The target was a bacterial toxin of the BrnT family: MQIDGFDWDAGNLEKCSSHGVSLVEIESLFTRPHRITPDMKHSGDEERFLAIGHTDAGRPLFLVFTTRLNAGRLLVRPISARYMHVKEFRRYEW

The starting binder was an antibody Fv, its heavy and light chains each numbered sequentially: VH: QVQLVQSGAEVKKPGASVKVSCKASGYIFRLYLLHWVRQAPGQGLEWMGYILPVFDIIKYNEKFKGKATMTSDTSASTAYMELSSLRSDDTAVYYCARGKKETSSALAYWGQGTTVTVSS VL: DIVMTQSPSTLSASVGDRVTITCKASQSIDSWLAWYQQKPGKAPKLLISDANKLQSGVPSRFSGSGSGTEFTLTISSLQPDDFATYFCQQSGDDVWTFGQGTKLEIK

Here is the predicted structure of the unmutated complex.
Amino acid sequence: MQIDGFDWDAGNLEKCSSHGVSLVEIESLFTRPHRITPDMKHSGDEERFLAIGHTDAGRPLFLVFTTRLNAGRLLVRPISARYMHVKEFRRYEW
Amino acid sequence: QVQLVQSGAEVKKPGASVKVSCKASGYIFRLYLLHWVRQAPGQGLEWMGYILPVFDIIKYNEKFKGKATMTSDTSASTAYMELSSLRSDDTAVYYCARGKKETSSALAYWGQGTTVTVSS
Amino acid sequence: DIVMTQSPSTLSASVGDRVTITCKASQSIDSWLAWYQQKPGKAPKLLISDANKLQSGVPSRFSGSGSGTEFTLTISSLQPDDFATYFCQQSGDDVWTFGQGTKLEIK
């Protein structure tokens, strides 16, 4: 993985925490087993990606993120995060 | 300007392997899906899969799993596709291609194609 | 896999004709369809994305329409440069597929 860190501000902190997922849980997704899928059907100004994995506590996690290039550093910018039920998680290619 | 320049034509015998290269310029290589598409002589186009270097994502069309191996070298801005255990029906032109954006659903930029001929 | 069926397979037409090419999908792909032009010995050239979005540098005589399972590419007044093979391509699922192609020939 060729990422230099995370891009957080007040806007995406509020959005990502709205379903009870912590920053630590979101960031840990990228250091634990995970799957990333390009979201080719997104129509916004920035490209977006879908990531799935589990928290340290074993809860299935769903993350929407984009990337930002800042002074030569490539950062993950989380957009939204939520936990998943097991049935939903089984629908993804794990 | 975006450019994709592929390696030259290859003639191989059945059972051999071949590695096709696609050198990219004019954009940040690791951030874009790079696709491979083949075209057998006188036939239509077949999508083989893509690579996204930044996240180590490789997606294969199931038809080509075990036949094709996609890799990249970010420092050289070059993608590779290796075809193994070549058979005569692997004879085709192989294209690399990129969308307009990082994860586009249509292919705006194409390499010139690499002809791979497999004959006894 | 989503099967893309083009019709006709070969089309003979004269300069100035209005030409339509049809592409049918085996299941709904909403508007996730692209059209390409290919001349012998050349890579495909993207003409239209998202069913009806004309690409930069493509003449306005080309247009696309349709959604769901049936799509058309229209050339309003055929020019000598338009004799080529045309392909549709779906991106409605994880495995992309192309139509078999339509060869547009001079009459």
């Amino acid at each position: 993985m060729q990422i230099d860190g995370f891009d957080w501000d007040a806007g995406n902190l509020e959005k990502c925490s709205s379903h009870g997922v912590s920053l630590v849980e979101i960031e840990s997704l990228f250091t634990r087993p995970h799957r990333i899928t390009p979201d080719m059907k997104h129509s916004g100004d920035e490209e977006r990606f879908l990531a799935i994995g589990h928290t340290d506590a074993g809860r299935p996690l769903f993350l929407v993120f984009t990337t930002r290039l800042n002074a030569g550093r490539l950062l993950v910018r989380p957009i939204s995060a939520r936990y998943m039920h097991v049935k939903e998680f089984r629908r993804y290619e794990w | 300007q975006v450019q994709l320049v592929q390696s030259g034509a290859e003639v191989k015998k059945p059972g051999a392997s071949v590695k096709v290269s696609c050198k990219a310029s004019g954009y940040i290589f690791r951030l874009y899906l790079l696709h491979w598409v083949r075209q057998a002589p006188g036939q239509g186009l077949e999508w083989m899969g893509y690579i996204l270097p930044v996240f180590d994502i490789i997606k294969y069309n199931e038809k080509f799993k075990g036949k094709a191996t996609m890799t990249s070298d970010t420092s050289a801005s070059t993608a590779y596709m290796e075809l193994s255990s070549l058979r005569s029906d692997d004879t085709a032109v192989y294209y690399c291609a990129r969308g307009k954006k990082e994860t586009s659903s249509a292919l705006a930029y194409w390499g010139q194609g690499t002809t791979v001929t497999v004959s006894s | 896999d989503i099967v893309m069926t083009q019709s006709p397979s070969t089309l003979s037409a004269s300069v100035g004709d209005r030409v339509t090419i049809t592409c049918k999908a085996s299941q709904s792909i909403d508007s996730w369809l692209a059209w390409y032009q290919q001349k012998p010995g050349k890579a495909p050239k993207l003409l239209i994305s998202d069913a009806n979005k004309l690409q930069s540098g493509v003449p306005s005589r080309f247009s696309g329409s349709g959604s769901g399972t049936e799509f058309t590419l229209t050339i309003s007044s055929l020019q000598p440069d338009d004799f080529a093979t045309y392909f549709c391509q779906q991106s409605g699922d994880d495995v992309w597929t192309f139509g078999q192609g339509t060869k547009l020939e001079i009459k």

All structures and binding effects here were computed rather than measured, and they could be mistaken.

The first design put tryptophan in place of heavy Val54, in CDR-H2, and tyrosine in place of heavy Thr103, in CDR-H3. The predicted verdict was greatly reduced binding. Val54 had made a backbone-to-backbone hydrogen bond with target Gln2 and rested against Leu74, while Thr103 had touched target Pro38 and Phe49 and hydrogen-bonded to Glu47. No reliable pose emerged afterward. Perhaps one or both large rings lacked room. The starting binder remained the parent sequence.

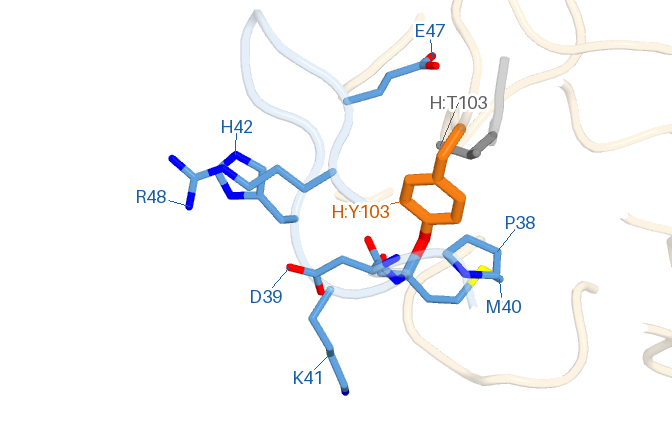
Tyrosine (new, orange) in place of heavy Thr103 (old, gray), with target residues in blue, including Pro38 and Glu47. Throughout, dashed lines are the polar contacts of just the one model drawn; the discussion ignores those that don't recur across predictions.

It seemed from the modelling that tryptophan in place of heavy Tyr50 and isoleucine in place of heavy Phe55, both in CDR-H2, were together very unfavorable to binding. Tyr50 had lain against target Pro38 and Met40. Phe55 had occupied a largely hydrophobic patch of target Met1, Ile3, Ile36, Phe49, Phe65 and Thr67. This design could not be placed with confidence, and it was dropped without revealing which substitution mattered.

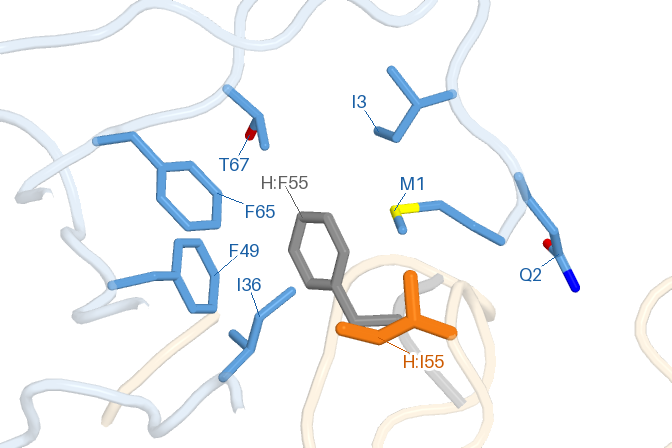
Isoleucine in place of heavy Phe55, laid onto the earlier design's pose near target Ile3, Phe49 and Phe65.

Here's what isoleucine in place of heavy Arg30, in CDR-H1, and methionine in place of heavy Tyr50 did: they lowered predicted affinity. Arg30 had touched target Gln2, whereas isoleucine found no lasting partner. Met50 met target Gly72 instead of Pro38 and Met40, which suggested that the binder had shifted on the toxin. The parent sequence stood.

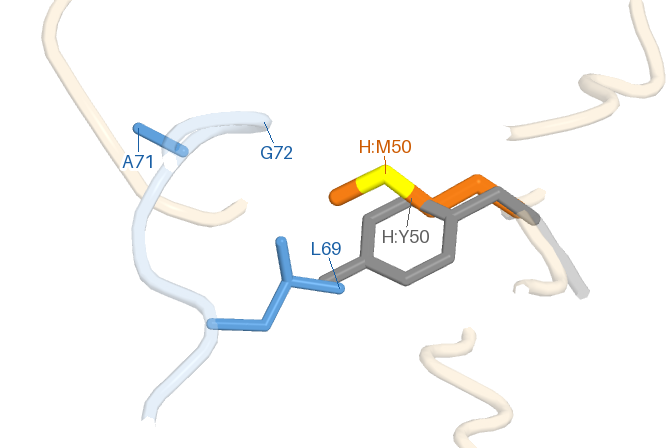
Methionine in place of heavy Tyr50, with the old binder laid onto the new pose near target Leu69, Ala71 and Gly72.

When isoleucine went in place of heavy Leu33, in CDR-H1, and glutamate in place of light Trp32, in CDR-L1, binding was expected to persist about unchanged. Isoleucine kept the leucine's contacts with target Pro38 and Met40, as suited a similar hydrophobic side chain. Glutamate lay against target Lys41 as tryptophan had, but formed no salt bridge despite its charge. Neither was kept.

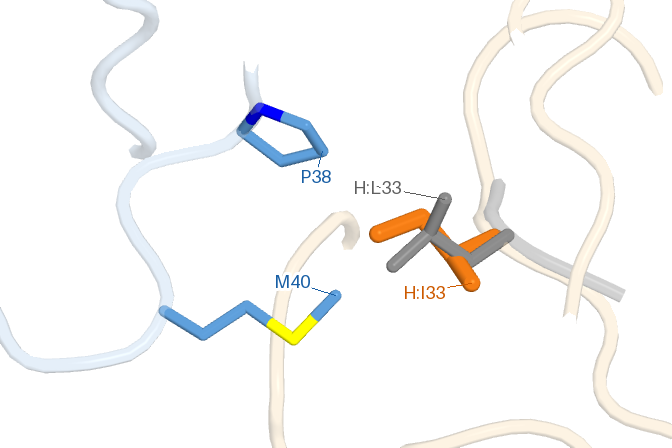
Isoleucine in place of heavy Leu33, beside target Pro38 and Met40.

The computed verdict on isoleucine in place of heavy Leu31, in CDR-H1, with threonine in place of heavy Val54, was essentially unchanged binding. Both positions still touched target Leu74, and heavy Phe55 additionally reached target Val76. Threonine, shaped much like valine, preserved the bond to target Gln2, which used only backbone atoms. The parent sequence stayed as it was.

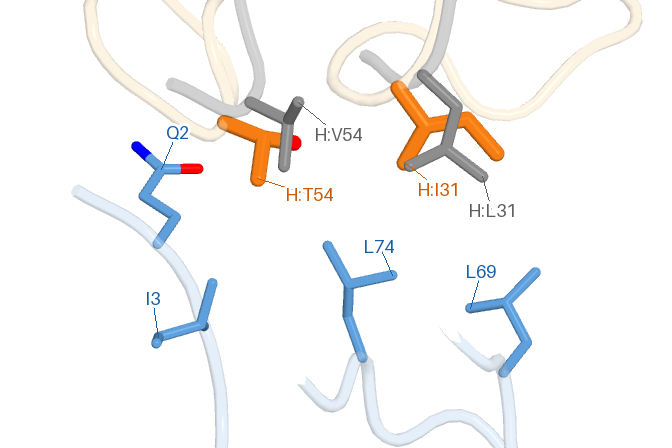
Threonine in place of heavy Val54 and isoleucine in place of heavy Leu31, near target Gln2 and Leu74.

Lysine in place of heavy Arg30 seemed inconsequential for predicted binding. One long, positive side chain replaced another and leaned on target Gln2 in the same way. Elsewhere, light Asp94 came near the similarly negative target Glu93, without evident cost. The substitution was not carried forward.

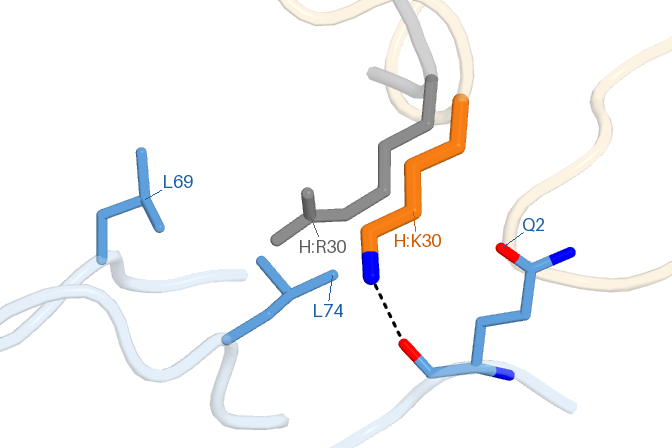
Lysine in place of heavy Arg30, near target Gln2, Leu69 and Leu74.

Here's what isoleucine in place of heavy Phe55 did on its own: it sharply lowered predicted affinity. With the ring gone from the target's patch around Phe49 and Phe65, no dependable pose remained. A shorter, branched side chain probably could not fill that space. This substitution, which was discarded, would alone have been enough to account for the second design's result.

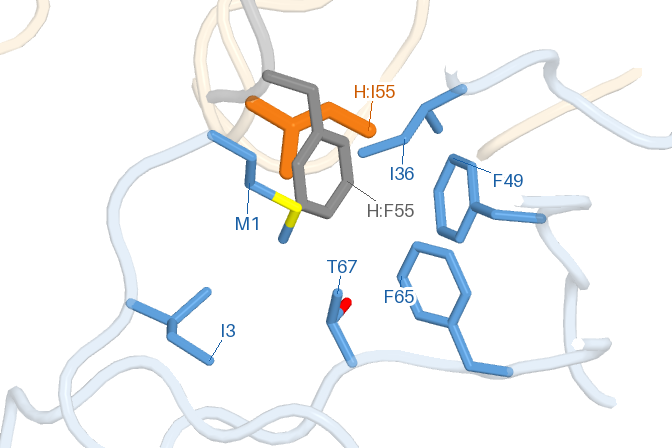
Isoleucine in place of heavy Phe55, with target Ile36, Phe49 and Phe65.

When threonine went in place of heavy Ile28, in CDR-H1, and leucine in place of heavy Phe55, the hold on the target was expected to weaken. Ile28 had only grazed target Leu69, and threonine made no consistent contact. Leu55 kept target Met1, Phe49 and Phe65 but lost Ile3, Ile36 and Thr67. That thinner packing looked the likelier cause, though the pair was not separated here. Both were left behind.

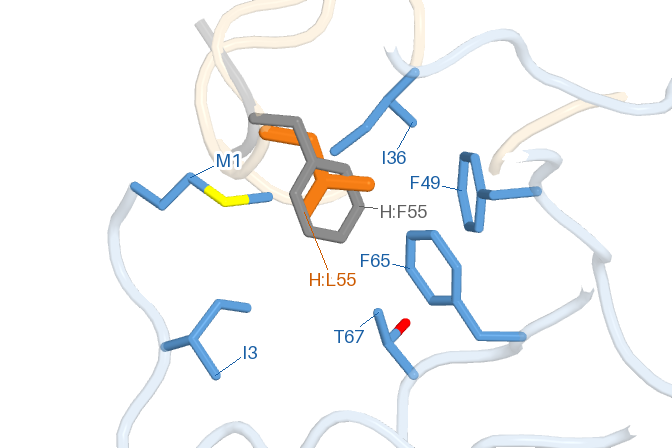
Leucine in place of heavy Phe55, among target Met1, Ile3, Phe49 and Phe65.

The predicted verdict on leucine in place of heavy Thr103, with aspartate in place of light Gly92, in CDR-L3, was improved binding. Leucine gave up the hydrogen bond to target Glu47 but nestled against that residue, Pro38 and Phe49. Aspartate retained glycine's backbone hydrogen bond to target Lys41 and added a salt bridge to it. The extra hydrophobic surface, the charge pairing or both may have helped. This design became the parent sequence.

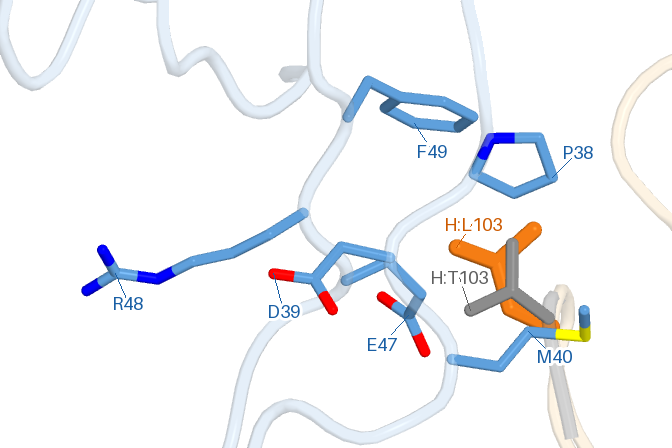
Leucine in place of heavy Thr103, beside target Pro38, Glu47 and Phe49.

It seemed that phenylalanine in place of heavy Leu33, with glutamine in place of light Asp92, was highly unfavorable to modelled binding. Leu33 had touched target Met40, and Asp92 had paired with target Lys41. The ring may have crowded the methionine, and neutral glutamine could not supply a salt bridge, but without a trustworthy pose the cause stayed uncertain. The pair was dropped.

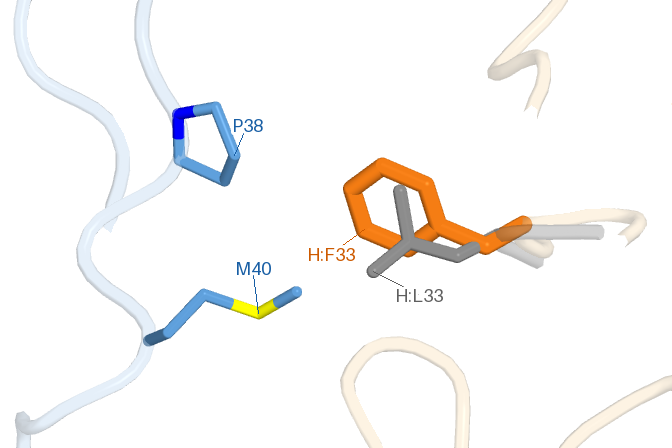
Phenylalanine in place of heavy Leu33, with target Pro38 and Met40.

Here's what tyrosine in place of heavy Leu103 did: it lowered computed affinity. Tyrosine kept leucine's partners, added target Asp39 and Met40, and hydrogen-bonded to the backbones of Asp39 and Arg48. Heavy Val54 and Lys101 also gained contacts, while light Trp96 lost its contact with target Met40. The contacts did not readily explain the decline, although the ring may have displaced useful packing. Leucine stayed.

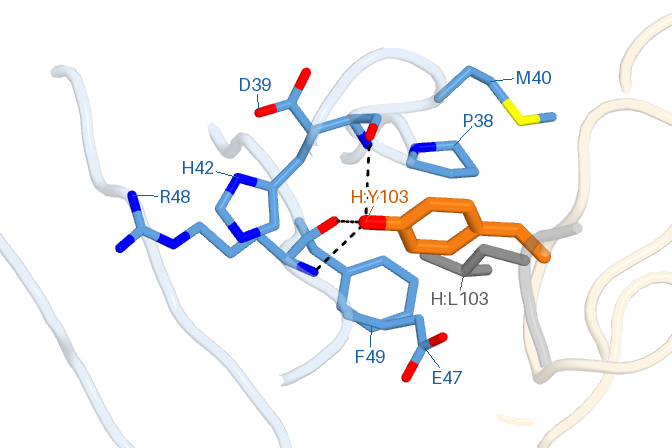
Tyrosine in place of heavy Leu103, near target Asp39, Met40 and Arg48.

When methionine went in place of heavy Phe55 and tryptophan in place of light Asp92, binding was predicted to weaken. Methionine reached target Met1, Ile36, Phe49 and Phe65 but missed Ile3 and Thr67. Tryptophan kept the backbone bond to target Lys41, but exchanged the salt bridge for simple packing. Either loss could have mattered, and the parent sequence was retained.

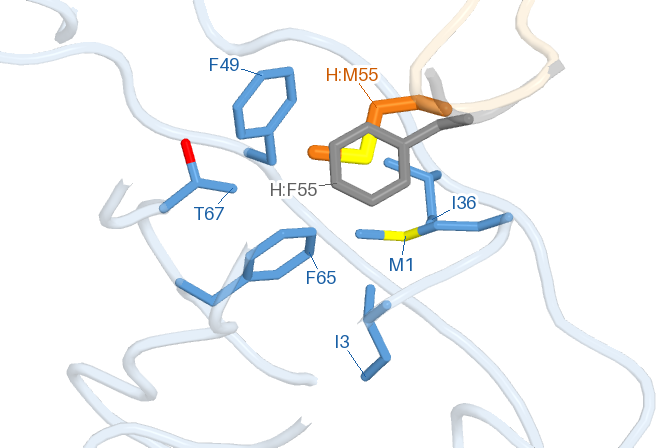
Methionine in place of heavy Phe55, among target Ile3, Ile36, Phe49 and Thr67.

The modelled verdict on glycine in place of heavy Asp56, in CDR-H2, with glutamine in place of light Trp32, was reduced binding. Asp56 had hydrogen-bonded to the backbone of target Met1, and Trp32 had lain along target Lys41. Neither replacement held a contact, and heavy Tyr50 lost target Met40 too. The interface had apparently loosened in separate places, and neither substitution was adopted.

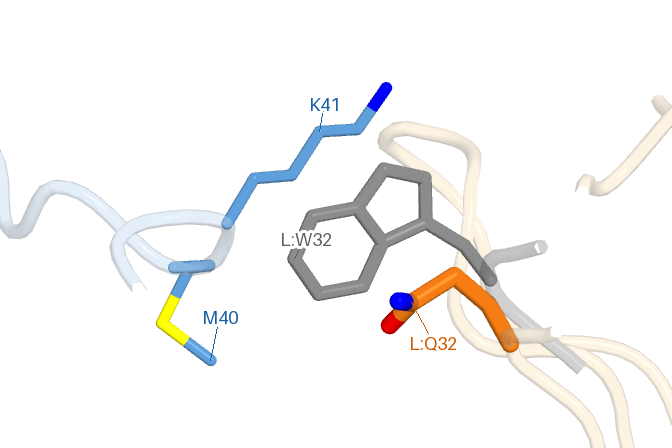
Glutamine in place of light Trp32, near target Met40 and Lys41.

It seemed that arginine in place of heavy Lys101, in CDR-H3, was favorable to predicted binding. Lysine had only brushed target Glu47, whereas arginine formed a salt bridge with it. As the charge was the same, arginine's reach and broad guanidinium group probably made the difference. Heavy Glu102 also no longer held its negative charge close to target Glu47, and heavy Pro53 gained a backbone hydrogen bond to target Gln2. Arginine joined the parent sequence.

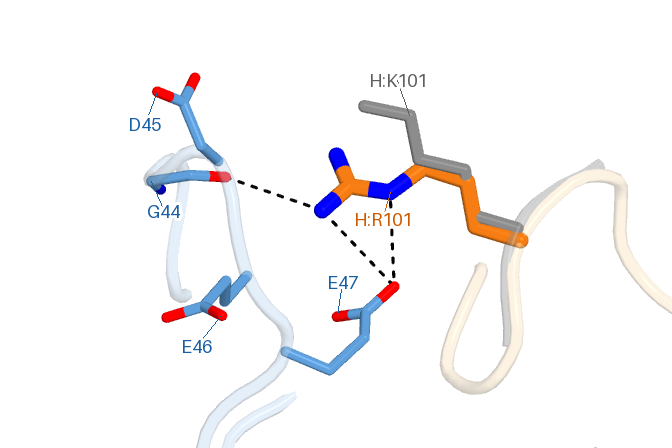
Arginine in place of heavy Lys101, near target Asp45, Glu46 and Glu47.

Here's what leucine in place of heavy Phe55 did to this parent sequence: it greatly lowered predicted affinity. Of the target's hydrophobic patch, which now included Val76, leucine touched only Phe49 and Phe65. Heavy Pro53 and Val54 lost their backbone bonds to target Gln2, and heavy Leu31 left target Leu74. New contacts, including a salt bridge from heavy Lys59 to target Glu93, did not compensate. Phenylalanine, which appeared to seat the surrounding loop, was kept.

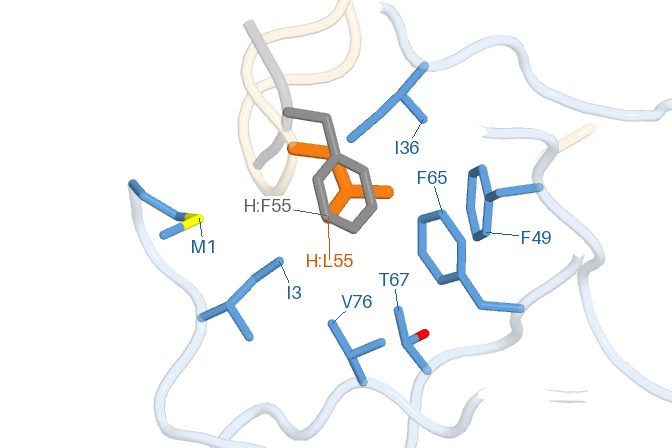
Leucine in place of heavy Phe55, with target Phe49, Phe65 and Val76.

When valine went in place of heavy Leu31 and phenylalanine in place of heavy Leu103, the association was expected to weaken. Valine still touched target Leu74. Phenylalanine added target Met40 to leucine's partners, but heavy Tyr50 and light Trp96 both lost that methionine. This echoed the earlier tyrosine and suggested that a ring at position 103 disturbed its neighbors, though valine could have contributed. The design was set aside.

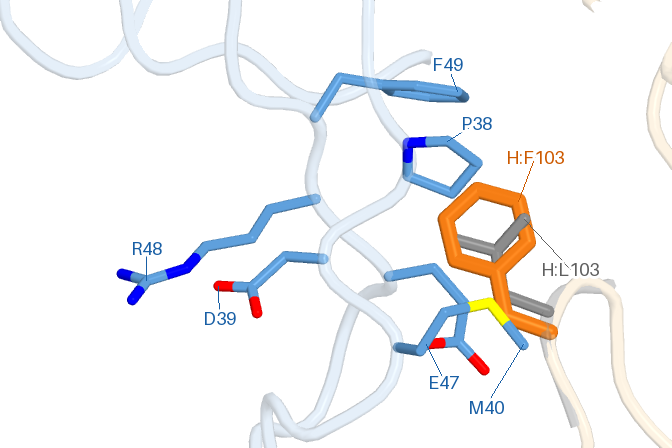
Phenylalanine in place of heavy Leu103, beside target Pro38, Met40 and Phe49.

The computed verdict on glutamine in place of heavy Arg30, with proline in place of heavy Ser105, in CDR-H3, was improved binding. Arg30 had by now hydrogen-bonded to the backbone of target Gln2 and pressed against Gln2 and Leu74, both of which glutamine only skimmed. Position 105 made no stable target contact before or after, so the contacts left the gain unexplained. Proline may have stiffened the loop, but it was never tested alone. Both substitutions were kept.

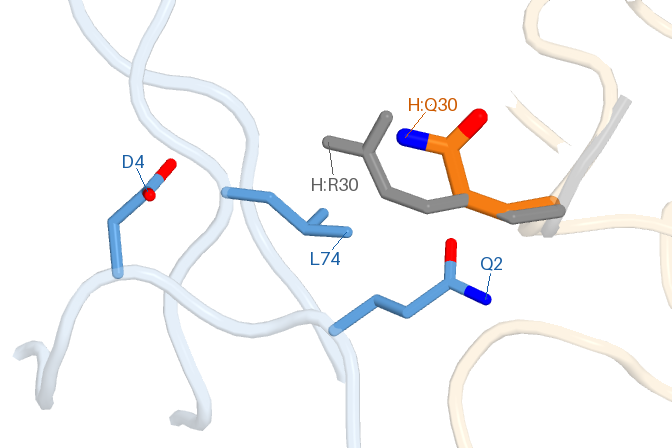
Glutamine in place of heavy Arg30, near target Gln2, Asp4 and Leu74.

That design was the best overall, predicted to bind far better than the start. It carried heavy Gln30, Arg101, Leu103 and Pro105, together with light Asp92: VH: QVQLVQSGAEVKKPGASVKVSCKASGYIFQLYLLHWVRQAPGQGLEWMGYILPVFDIIKYNEKFKGKATMTSDTSASTAYMELSSLRSDDTAVYYCARGKRELSPALAYWGQGTTVTVSS VL: DIVMTQSPSTLSASVGDRVTITCKASQSIDSWLAWYQQKPGKAPKLLISDANKLQSGVPSRFSGSGSGTEFTLTISSLQPDDFATYFCQQSDDDVWTFGQGTKLEIK

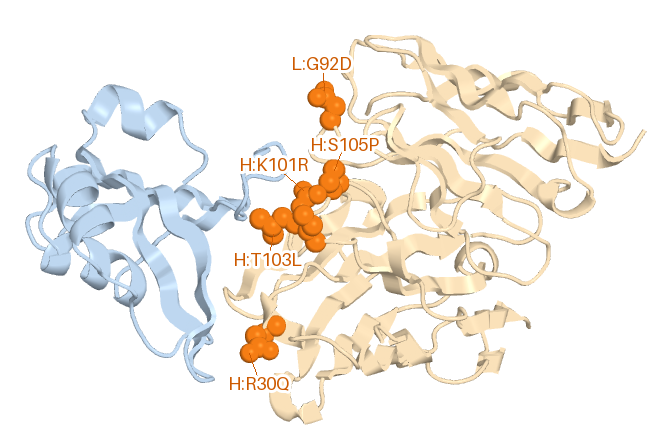
The whole final complex, with the target pale blue, the binder pale orange and the side chains that differ from the start as orange spheres.

So what did this target want from a binder? Above all, the predictions favored phenylalanine at heavy 55, covering the hydrophobic patch around target Phe49 and Phe65. Beside it, the backbones of heavy Pro53 and Val54 bonded to target Gln2, and heavy Asp56 to the backbone of target Met1. They also favored complementary charges: arginine at heavy 101 for target Glu47, and aspartate at light 92 for target Lys41, though that aspartate shared its gain with leucine at heavy 103. Heavy Leu33, heavy Tyr50 and light Trp96 supplied hydrophobic packing around target Met40, while heavy Gln30 and Pro105 were supported only as a pair.

The predictions argued against replacing the ring at heavy 55 with isoleucine, leucine or probably methionine, and against an aromatic residue at heavy 103, even when it made more contacts. With less certainty, because the substitutions came in pairs, they also discouraged changing heavy Tyr50, adding bulk at heavy 33 or 54, and removing the aspartate at heavy 56 or light 92.